# Fitting a nanobody to an XRE family regulator

A glutamate carries its negative charge on a loop near the C-terminus of our target, an XRE family transcriptional regulator from Brevundimonas. Nothing here comes from an assay: a model predicts every structure and every effect on binding.

Target: MNSDREQEGAVGNVTGAQLRAARGLLNMSVSDLSERTGLAINTIRKAEKTNGPAEVTTASARLLVTTLESAGVLFIAADRHGAGVRLESPDQEPLRRRRDKPSA

Starting nanobody: QVQLQESGGGLVQPGGSLRLSCAASGFTGDIINSSWVRQAPGEGREWVSRISDDGAFIYYADSVKGRFTIARDNVKNTLYLLMDSLKSDDTAVYYCARMVRGDGFFSVYFYWGQGTQVTVSS

Computed backbone of the complex, before any changes:
């Protein structure tokens, strides 16, 4: 257990639901995100397992968020509405899923 | 103090080329991505292209794919848009925009330049 406690939620408060939704908007696989972040696949799956705060270090959470933001996702903190995600630009085409079709 | 300053716009004939530049200064926070956004009179903003700060993600609008190229020079802190095969539909004010990490975990700021006019007319 770290000295900052598991609930450093003010710093690392991205939710697993937000991470899954962001990947959905981008049509990005866990494998793709793993390659781009350098995080292990299991680390990303753990982060996304629950709808609540992602169960990863603050550094990993920021890396995941920053990588998805670089790809065009905006993270929306909860206010009087729930937390969410949206695309930065309305014209962005989702990435192709690797499992859906063979590629050349 | 943060500044984005576009240059390189002008009047050009259809089929012509232009290179837009965006000089950035005064940024101290983590840069997430940089974009070119255009707006024609009476129309909404269109994201023309975007590049992540590490270059890993590049986006082009379908209307400009194969004709426009986004590039950056980290030494000069300058963003470029190379525009080839220009059409009348490319006439717009082109803005440089930069997405920067704010103070909060999800806090981001968009900074916008003043814009440079591109006019494609025969």
């Amino acid at each position: 257990m770290n000295s900052d406690r598991e609930q450093e939620g003010a710093v690392g408060n991205v939710t697993g639901a937000q991470l899954r939704a962001a990947r959905g908007l981008l049509n990005m696989s866990v494998s793709d995100l793993s390659e781009r972040t350098g995080l292990a696949i299991n680390t990303i799956r753990k982060a996304e397992k629950t709808n609540g705060p992602a169960e990863v270090t603050t550094a990993s959470a920021r890396l995941l968020v920053t990588t998805l933001e670089s790809a065009g996702v905006l993270f929306i903190a909860a206010d009087r509405h729930g937390a969410g995600v949206r695309l930065e630009s309305p014209d962005q085409e989702p990435l192709r899923r690797r499992r859906d079709k063979p590629s050349a | 103090q943060v500044q984005l300053q576009e240059s390189g716009g002008g009047l050009v004939q259809p089929g012509g080329s232009l290179r837009l530049s965006c000089a950035a200064s005064g940024f101290t926070g983590d840069i997430i991505n940089s974009s070119w956004v255009r707006q024609a009179p009476g129309e909404g903003r269109e994201w023309v292209s975007r590049i992540s700060d590490d270059g890993a993600f590049i986006y082009y609008a379908d209307s400009v794919k194969g004709r426009f190229t986004i590039a950056r020079d980290n030494v000069k802190n300058t963003l470029y848009l190379l525009m080839d095969s220009l059409k009348s539909d490319d006439t717009a004010v082109y803005y440089c925009a930069r997405m920067v990490r704010g103070d909060g975990f999800f806090s981001v700021y968009f900074y916008w330049g003043q814009g440079t006019q591109v006019t494609v007319s025969s």

Numbering is sequential along each chain, without an antibody scheme. That glutamate is target Glu88, initially met by binder Asn33 and Arg50. The binder's CDR3 loop lies against a target helix bearing Arg62 and Glu69.

## Trial 1: R50E

If R50E is introduced, the predicted verdict is impairment. In CDR2, Arg50 forms a salt bridge with target Glu88 and hydrogen-bonds to Ser89 and Gln92. The variant cannot be placed reliably, plausibly because glutamate turns attraction into repulsion.

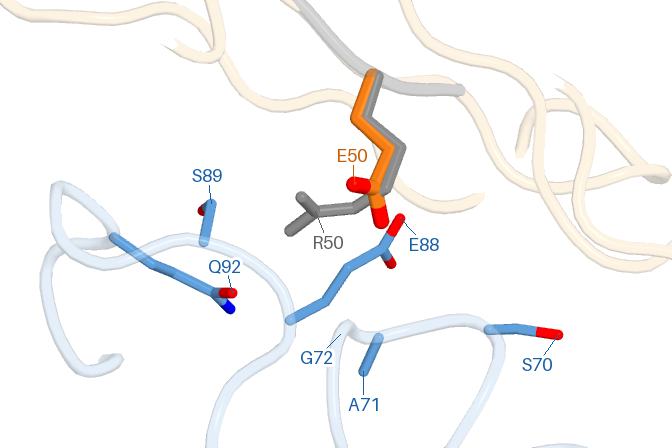
R50E laid onto the earlier pose, with the old side chain gray, the new orange, and target residues, including Glu88 and Ser89, blue. In every panel, a dashed line is a polar contact in that particular model; the text follows the consensus of the predictions, so the two can differ.

## Trial 2: M99R

After M99R, the binder is expected to bind much as before. In CDR3, Met99 rests against target Glu69 and Leu74. Arginine keeps Leu74 and bridges to Glu8 and Glu88, but lost packing elsewhere may offset this. The swap is set aside.

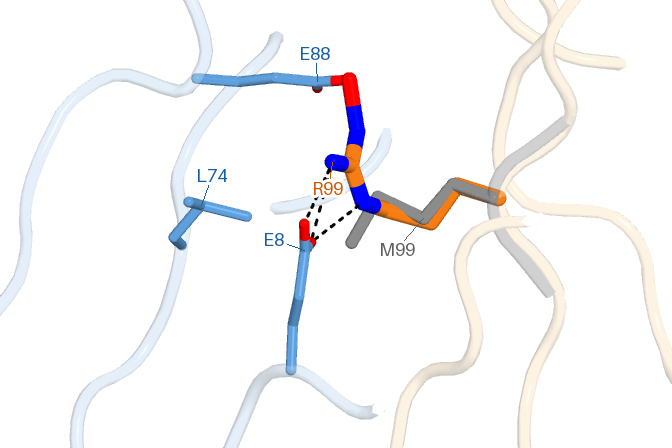
M99R near target Glu8, Leu74 and Glu88, with the old binder laid onto the new pose.

## Trial 3: M99R/V108T

The predicted affinity of M99R/V108T comes out ahead of the best design so far, and both swaps stay. Arg99 adds a salt bridge to target Glu88 and hydrogen bonds to the backbone of Glu69 and Val73. Since M99R alone is neutral, threonine apparently tips the balance. Its contacts do not explain how: like valine, it only grazes target Glu69 and Leu74.

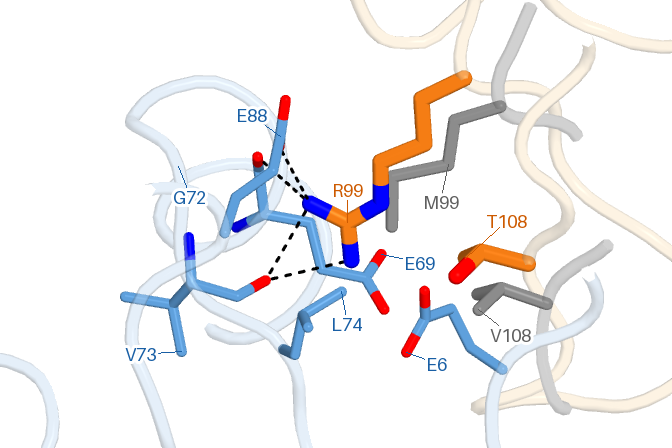
M99R/V108T beside target Glu69, Val73, Leu74 and Glu88.

## Trial 4: R99E/Y109Q

With R99E/Y109Q, the computed verdict is severe impairment. No dependable pose emerges. Glu99 would face target Glu69 and Glu88, suggesting repulsion, but removing binder Tyr109, which contacts target Arg5 and Glu8, may also contribute.

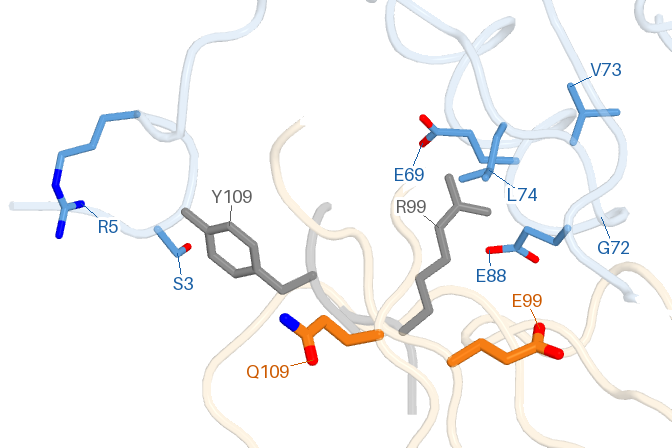
R99E/Y109Q with target Arg5, Glu69 and Glu88.

## Trial 5: N33S/T108S

After N33S/T108S, modelled binding is about the same, and neither swap is kept. In CDR1, serine preserves the hydrogen bond from Asn33 to target Glu88, while binder position 108 loses only marginal contacts.

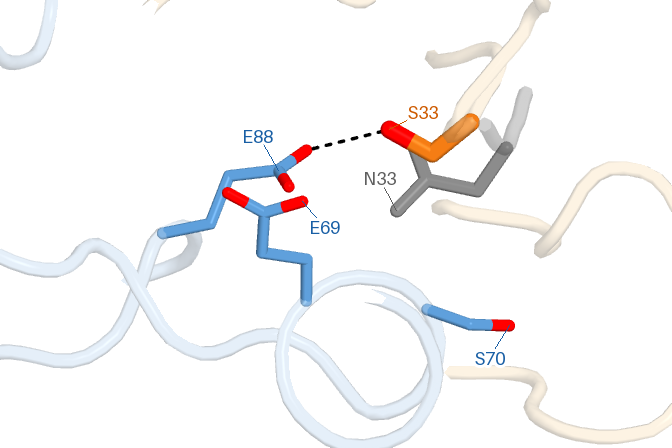
N33S near target Glu69, Ser70 and Glu88.

## Trial 6: N33R/F110K

The computed affinity of N33R/F110K falls far behind. Binder Asn33 hydrogen-bonds to target Glu88, and Phe110 lies against target Glu6 and Glu88. Their replacements leave the pose uncertain, suggesting that positive charge cannot substitute for fit, even beside acids.

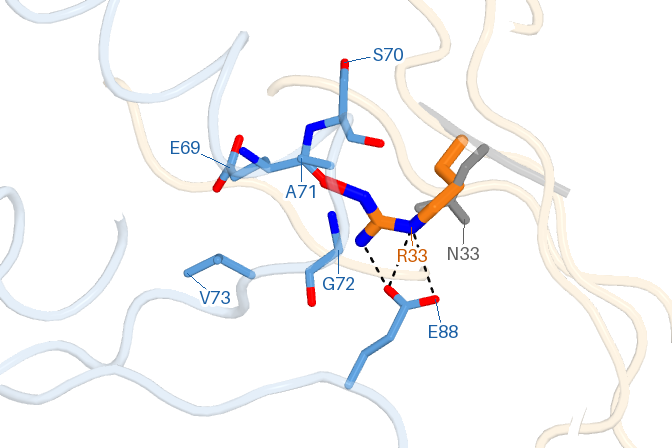
N33R with target Glu69, Val73 and Glu88.

## Trial 7: F105E

If F105E is introduced, improvement is predicted. In CDR3, Phe105 touches target Gly12, Ala61, Arg62 and Val65. Glutamate keeps only Arg62 but complements its charge with a salt bridge. The pose also shifts, pairing binder Arg45 with target Glu6 and the binder's Thr108 backbone with target Glu8, so the gain may be spread out. The swap carries forward.

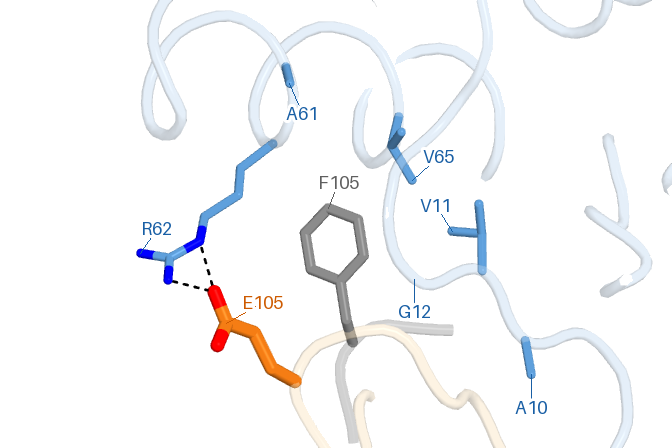
F105E beside target Gly12, Arg62 and Val65.

## Trial 8: I32R/S107D

After I32R/S107D, binding is expected to stay about level. Binder Arg32 retains isoleucine's contact with target Glu69 and adds hydrogen bonds to Thr66 and Ser70, while Asp107 loses serine's faint contacts. The pose moves, costing binder Arg45 and Arg50 their salt bridges and perhaps cancelling the gains. Neither swap stays.

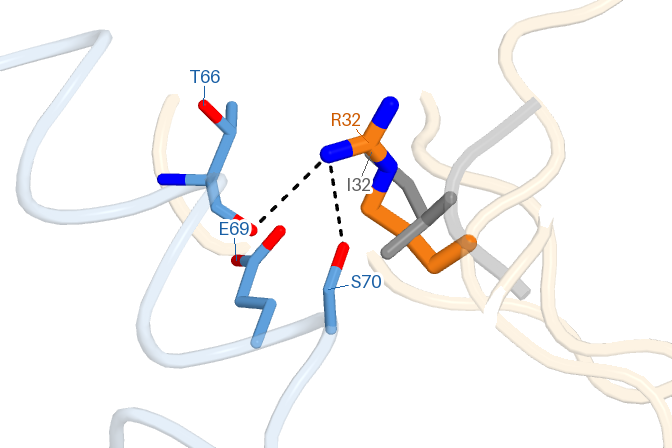
I32R near target Thr66, Glu69 and Ser70.

## Trial 9: R99I/F110M

The modelled affinity of R99I/F110M trails the best design so far. Isoleucine cannot reproduce arginine's hydrogen bonds or its salt bridges to target Glu69 and Glu88. Methionine loses the ring's contact with Glu88. Either loss could matter.

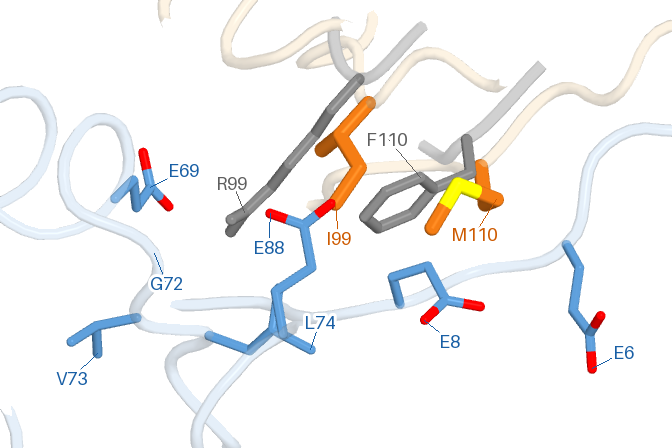
R99I/F110M among target Glu6, Glu8, Glu69 and Glu88.

## Trial 10: R99K

For R99K, the predicted verdict is impairment. Lysine keeps the hydrogen bonds to the target backbone and the bridge to Glu88, but loses the bridge to Glu69. Arginine's broad guanidinium group probably spans the two acids better than a single amine.

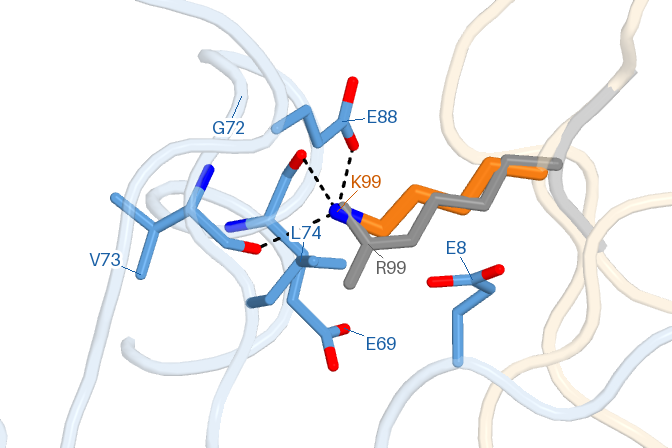
R99K with target Glu69, Val73 and Glu88.

## Trial 11: F106Y/T108V

After F106Y/T108V, the binder is predicted to bind more loosely. Tyr106 loses a backbone hydrogen bond with target Val11 and contact with Gly12. Valine maintains backbone pairing but lacks threonine's hydroxyl for bonding to the target's Glu8 backbone. Binder Arg99 also releases target Glu69, leaving several possible causes.

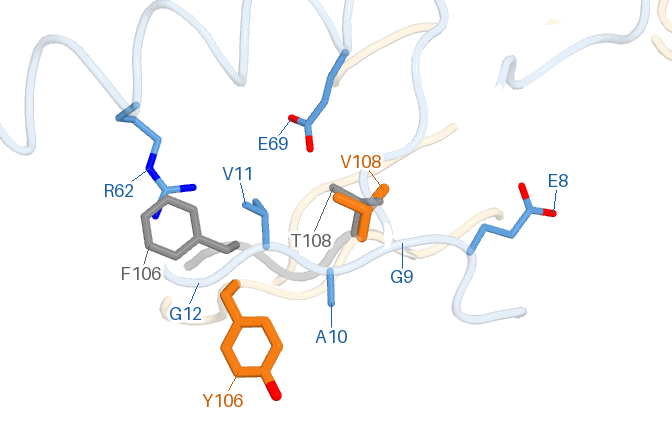
F106Y/T108V along target Glu8, Gly9, Val11 and Gly12.

## Trial 12: T108L/Y109N

The expected affinity of T108L/Y109N comes out behind. Leucine touches target Glu69 in place of threonine's backbone pairing with Glu8 and Gly9. Asparagine loses tyrosine's packing along target Arg5 to Gln7. Together they seem to loosen CDR3 from the target's N-terminal strand.

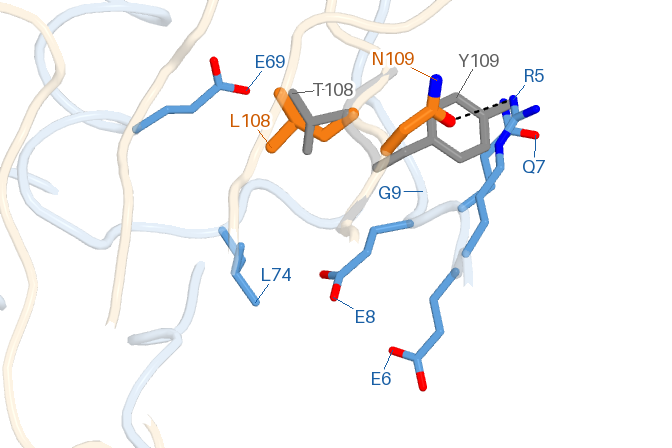
T108L/Y109N with target Arg5 through Gly9 and Glu69.

## Trial 13: A56Y/G104F

If A56Y/G104F is introduced, the computed verdict is improvement, and both are kept. In CDR2, Ala56 offers target Arg36 a backbone hydrogen bond. Tyrosine instead lies against target Arg36 and Ala104, and binder Asp54 gains a salt bridge to Arg36. Binder position 104 makes no lasting contact before or after, so tyrosine seems the likelier contributor, though neither swap is tested alone.

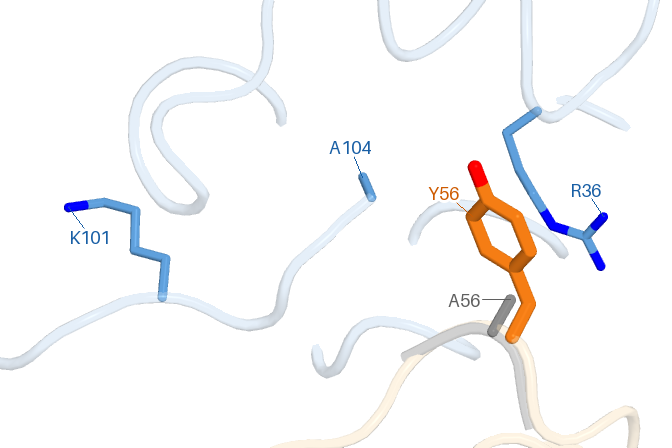
A56Y beside target Arg36, Lys101 and Ala104.

## Trial 14: I32L/F110Y

After I32L/F110Y, looser binding is expected. Leucine, like isoleucine, contacts target Glu69 and Ser70. Tyrosine gains a hydrogen bond to target Glu88 but loses backbone pairing with Glu6 and packing against Glu8 and Leu74, possibly a poor exchange.

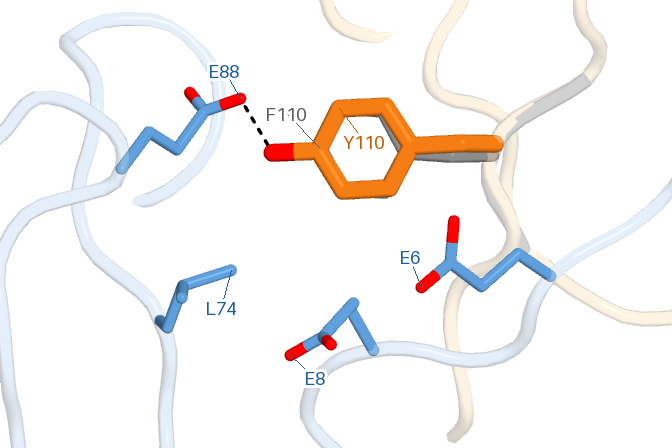
F110Y near target Glu6, Glu8, Leu74 and Glu88.

## Trial 15: Y59F/Y111N

The predicted affinity of Y59F/Y111N falls behind. In a shifted pose, Phe59 reaches target Asp91 and Gln92, whereas tyrosine only brushes Ser89. Asn111 loses tyrosine's hydrogen bond and packing with target Arg5, which may outweigh that gain.

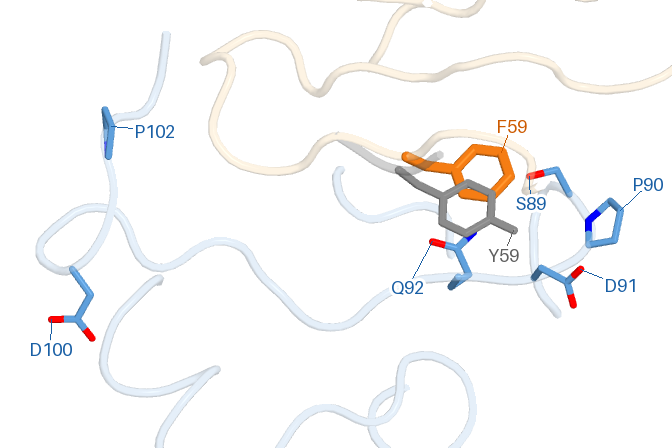
Y59F with target Ser89, Asp91 and Gln92.

## Trial 16: F110Y

With F110Y alone, the modelled verdict is impairment. Tyrosine again hydrogen-bonds to target Glu88, now keeping Glu6 and Glu8, but the pose shifts. Both Tyr110 variants lose target Leu74, suggesting that the hydroxyl draws the ring from a useful hydrophobic contact.

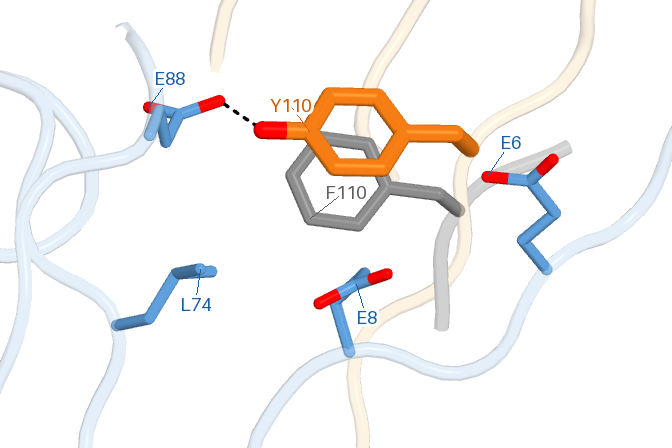
F110Y among target Glu6, Glu8, Leu74 and Glu88.

## Trial 17: R50S/S107V

After R50S/S107V, the binder is predicted to bind far more loosely. Short, neutral serine gives up arginine's bridge to target Glu88 and hydrogen bonds to Ala71 and Ser89. Val107 firms up a faint contact with target Gln7, so position 50 is the more plausible cause.

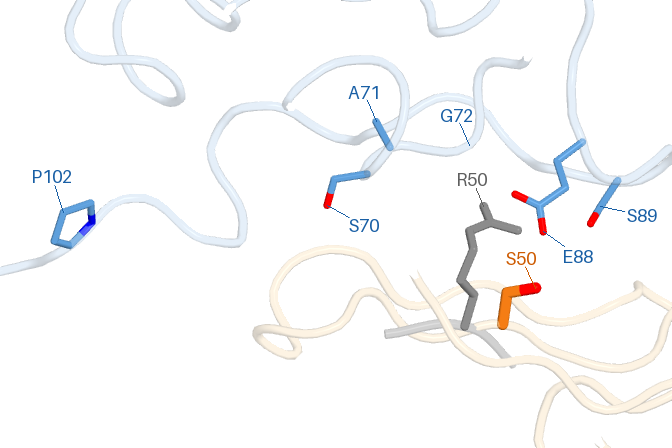
R50S near target Ala71, Glu88 and Ser89.

## Trial 18: F57Y/Y109M

The computed affinity of F57Y/Y109M comes out behind. In CDR2, Phe57 nestles in a broad target patch including Met28, Arg36, Thr67 and Ala71. Tyrosine retains only Met28 and Ala71, perhaps because its hydroxyl fits poorly. Met109 still lies along the target strand but loses the hydrogen bond to Arg5.

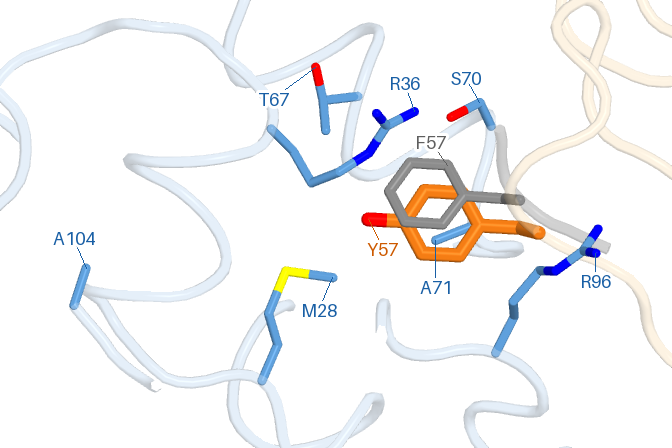
F57Y with target Met28, Arg36, Thr67 and Ala71.

## Trial 19: R50Y/I58Q

If R50Y/I58Q is introduced, severe impairment is predicted. The variant has no trustworthy placement. Binder Ile58 has no stable target contact to lose, so suspicion falls on removing Arg50's charge and hydrogen bonds around target Glu88.

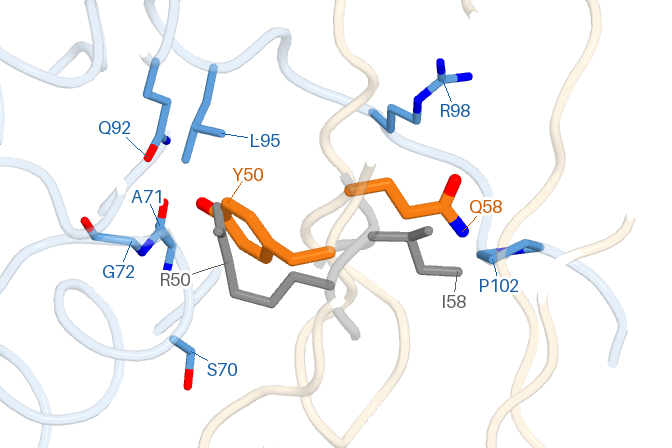
R50Y/I58Q near target Ser70, Ala71, Gly72 and Gln92.

## What this target wants

The best design overall comes from trial 13. It carries A56Y/M99R/G104F/F105E/V108T and is predicted to bind far better than the start, with moderate confidence in the modelled interface.

Final nanobody: QVQLQESGGGLVQPGGSLRLSCAASGFTGDIINSSWVRQAPGEGREWVSRISDDGYFIYYADSVKGRFTIARDNVKNTLYLLMDSLKSDDTAVYYCARRVRGDFEFSTYFYWGQGTQVTVSS

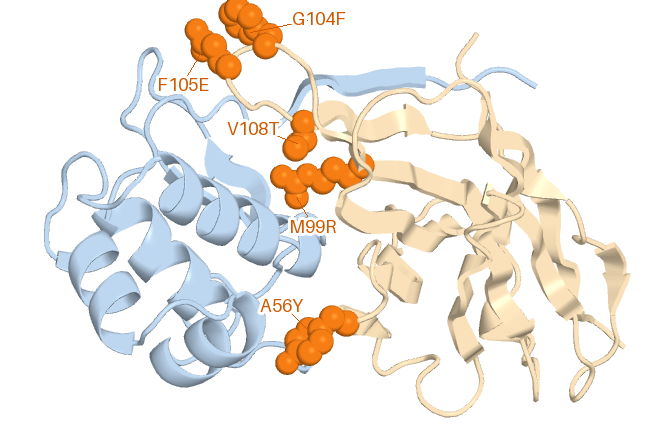
The final complex, with the target pale blue, the binder pale orange and side chains that differ from the start as orange spheres.

The predictions favor arginines at binder positions 50 and 99, both reaching target Glu88 and the latter also bridging Glu69. A small polar residue suits binder position 33. Where the target is basic, they favor glutamate at 105 facing Arg62 and, less certainly, tyrosine at 56 against Arg36, beside the binder's Phe57.

Along the target's N-terminal strand, they favor CDR3 backbone pairing, with threonine at 108, tyrosines at 109 and 111, and phenylalanine at 110.

They disfavor replacing either arginine, even with lysine at 99, and adding a hydroxyl to binder Phe110. Paired swaps suggest similar caution about hydroxyls on binder Phe57 and Phe106, and about long basic side chains at 33 and 110.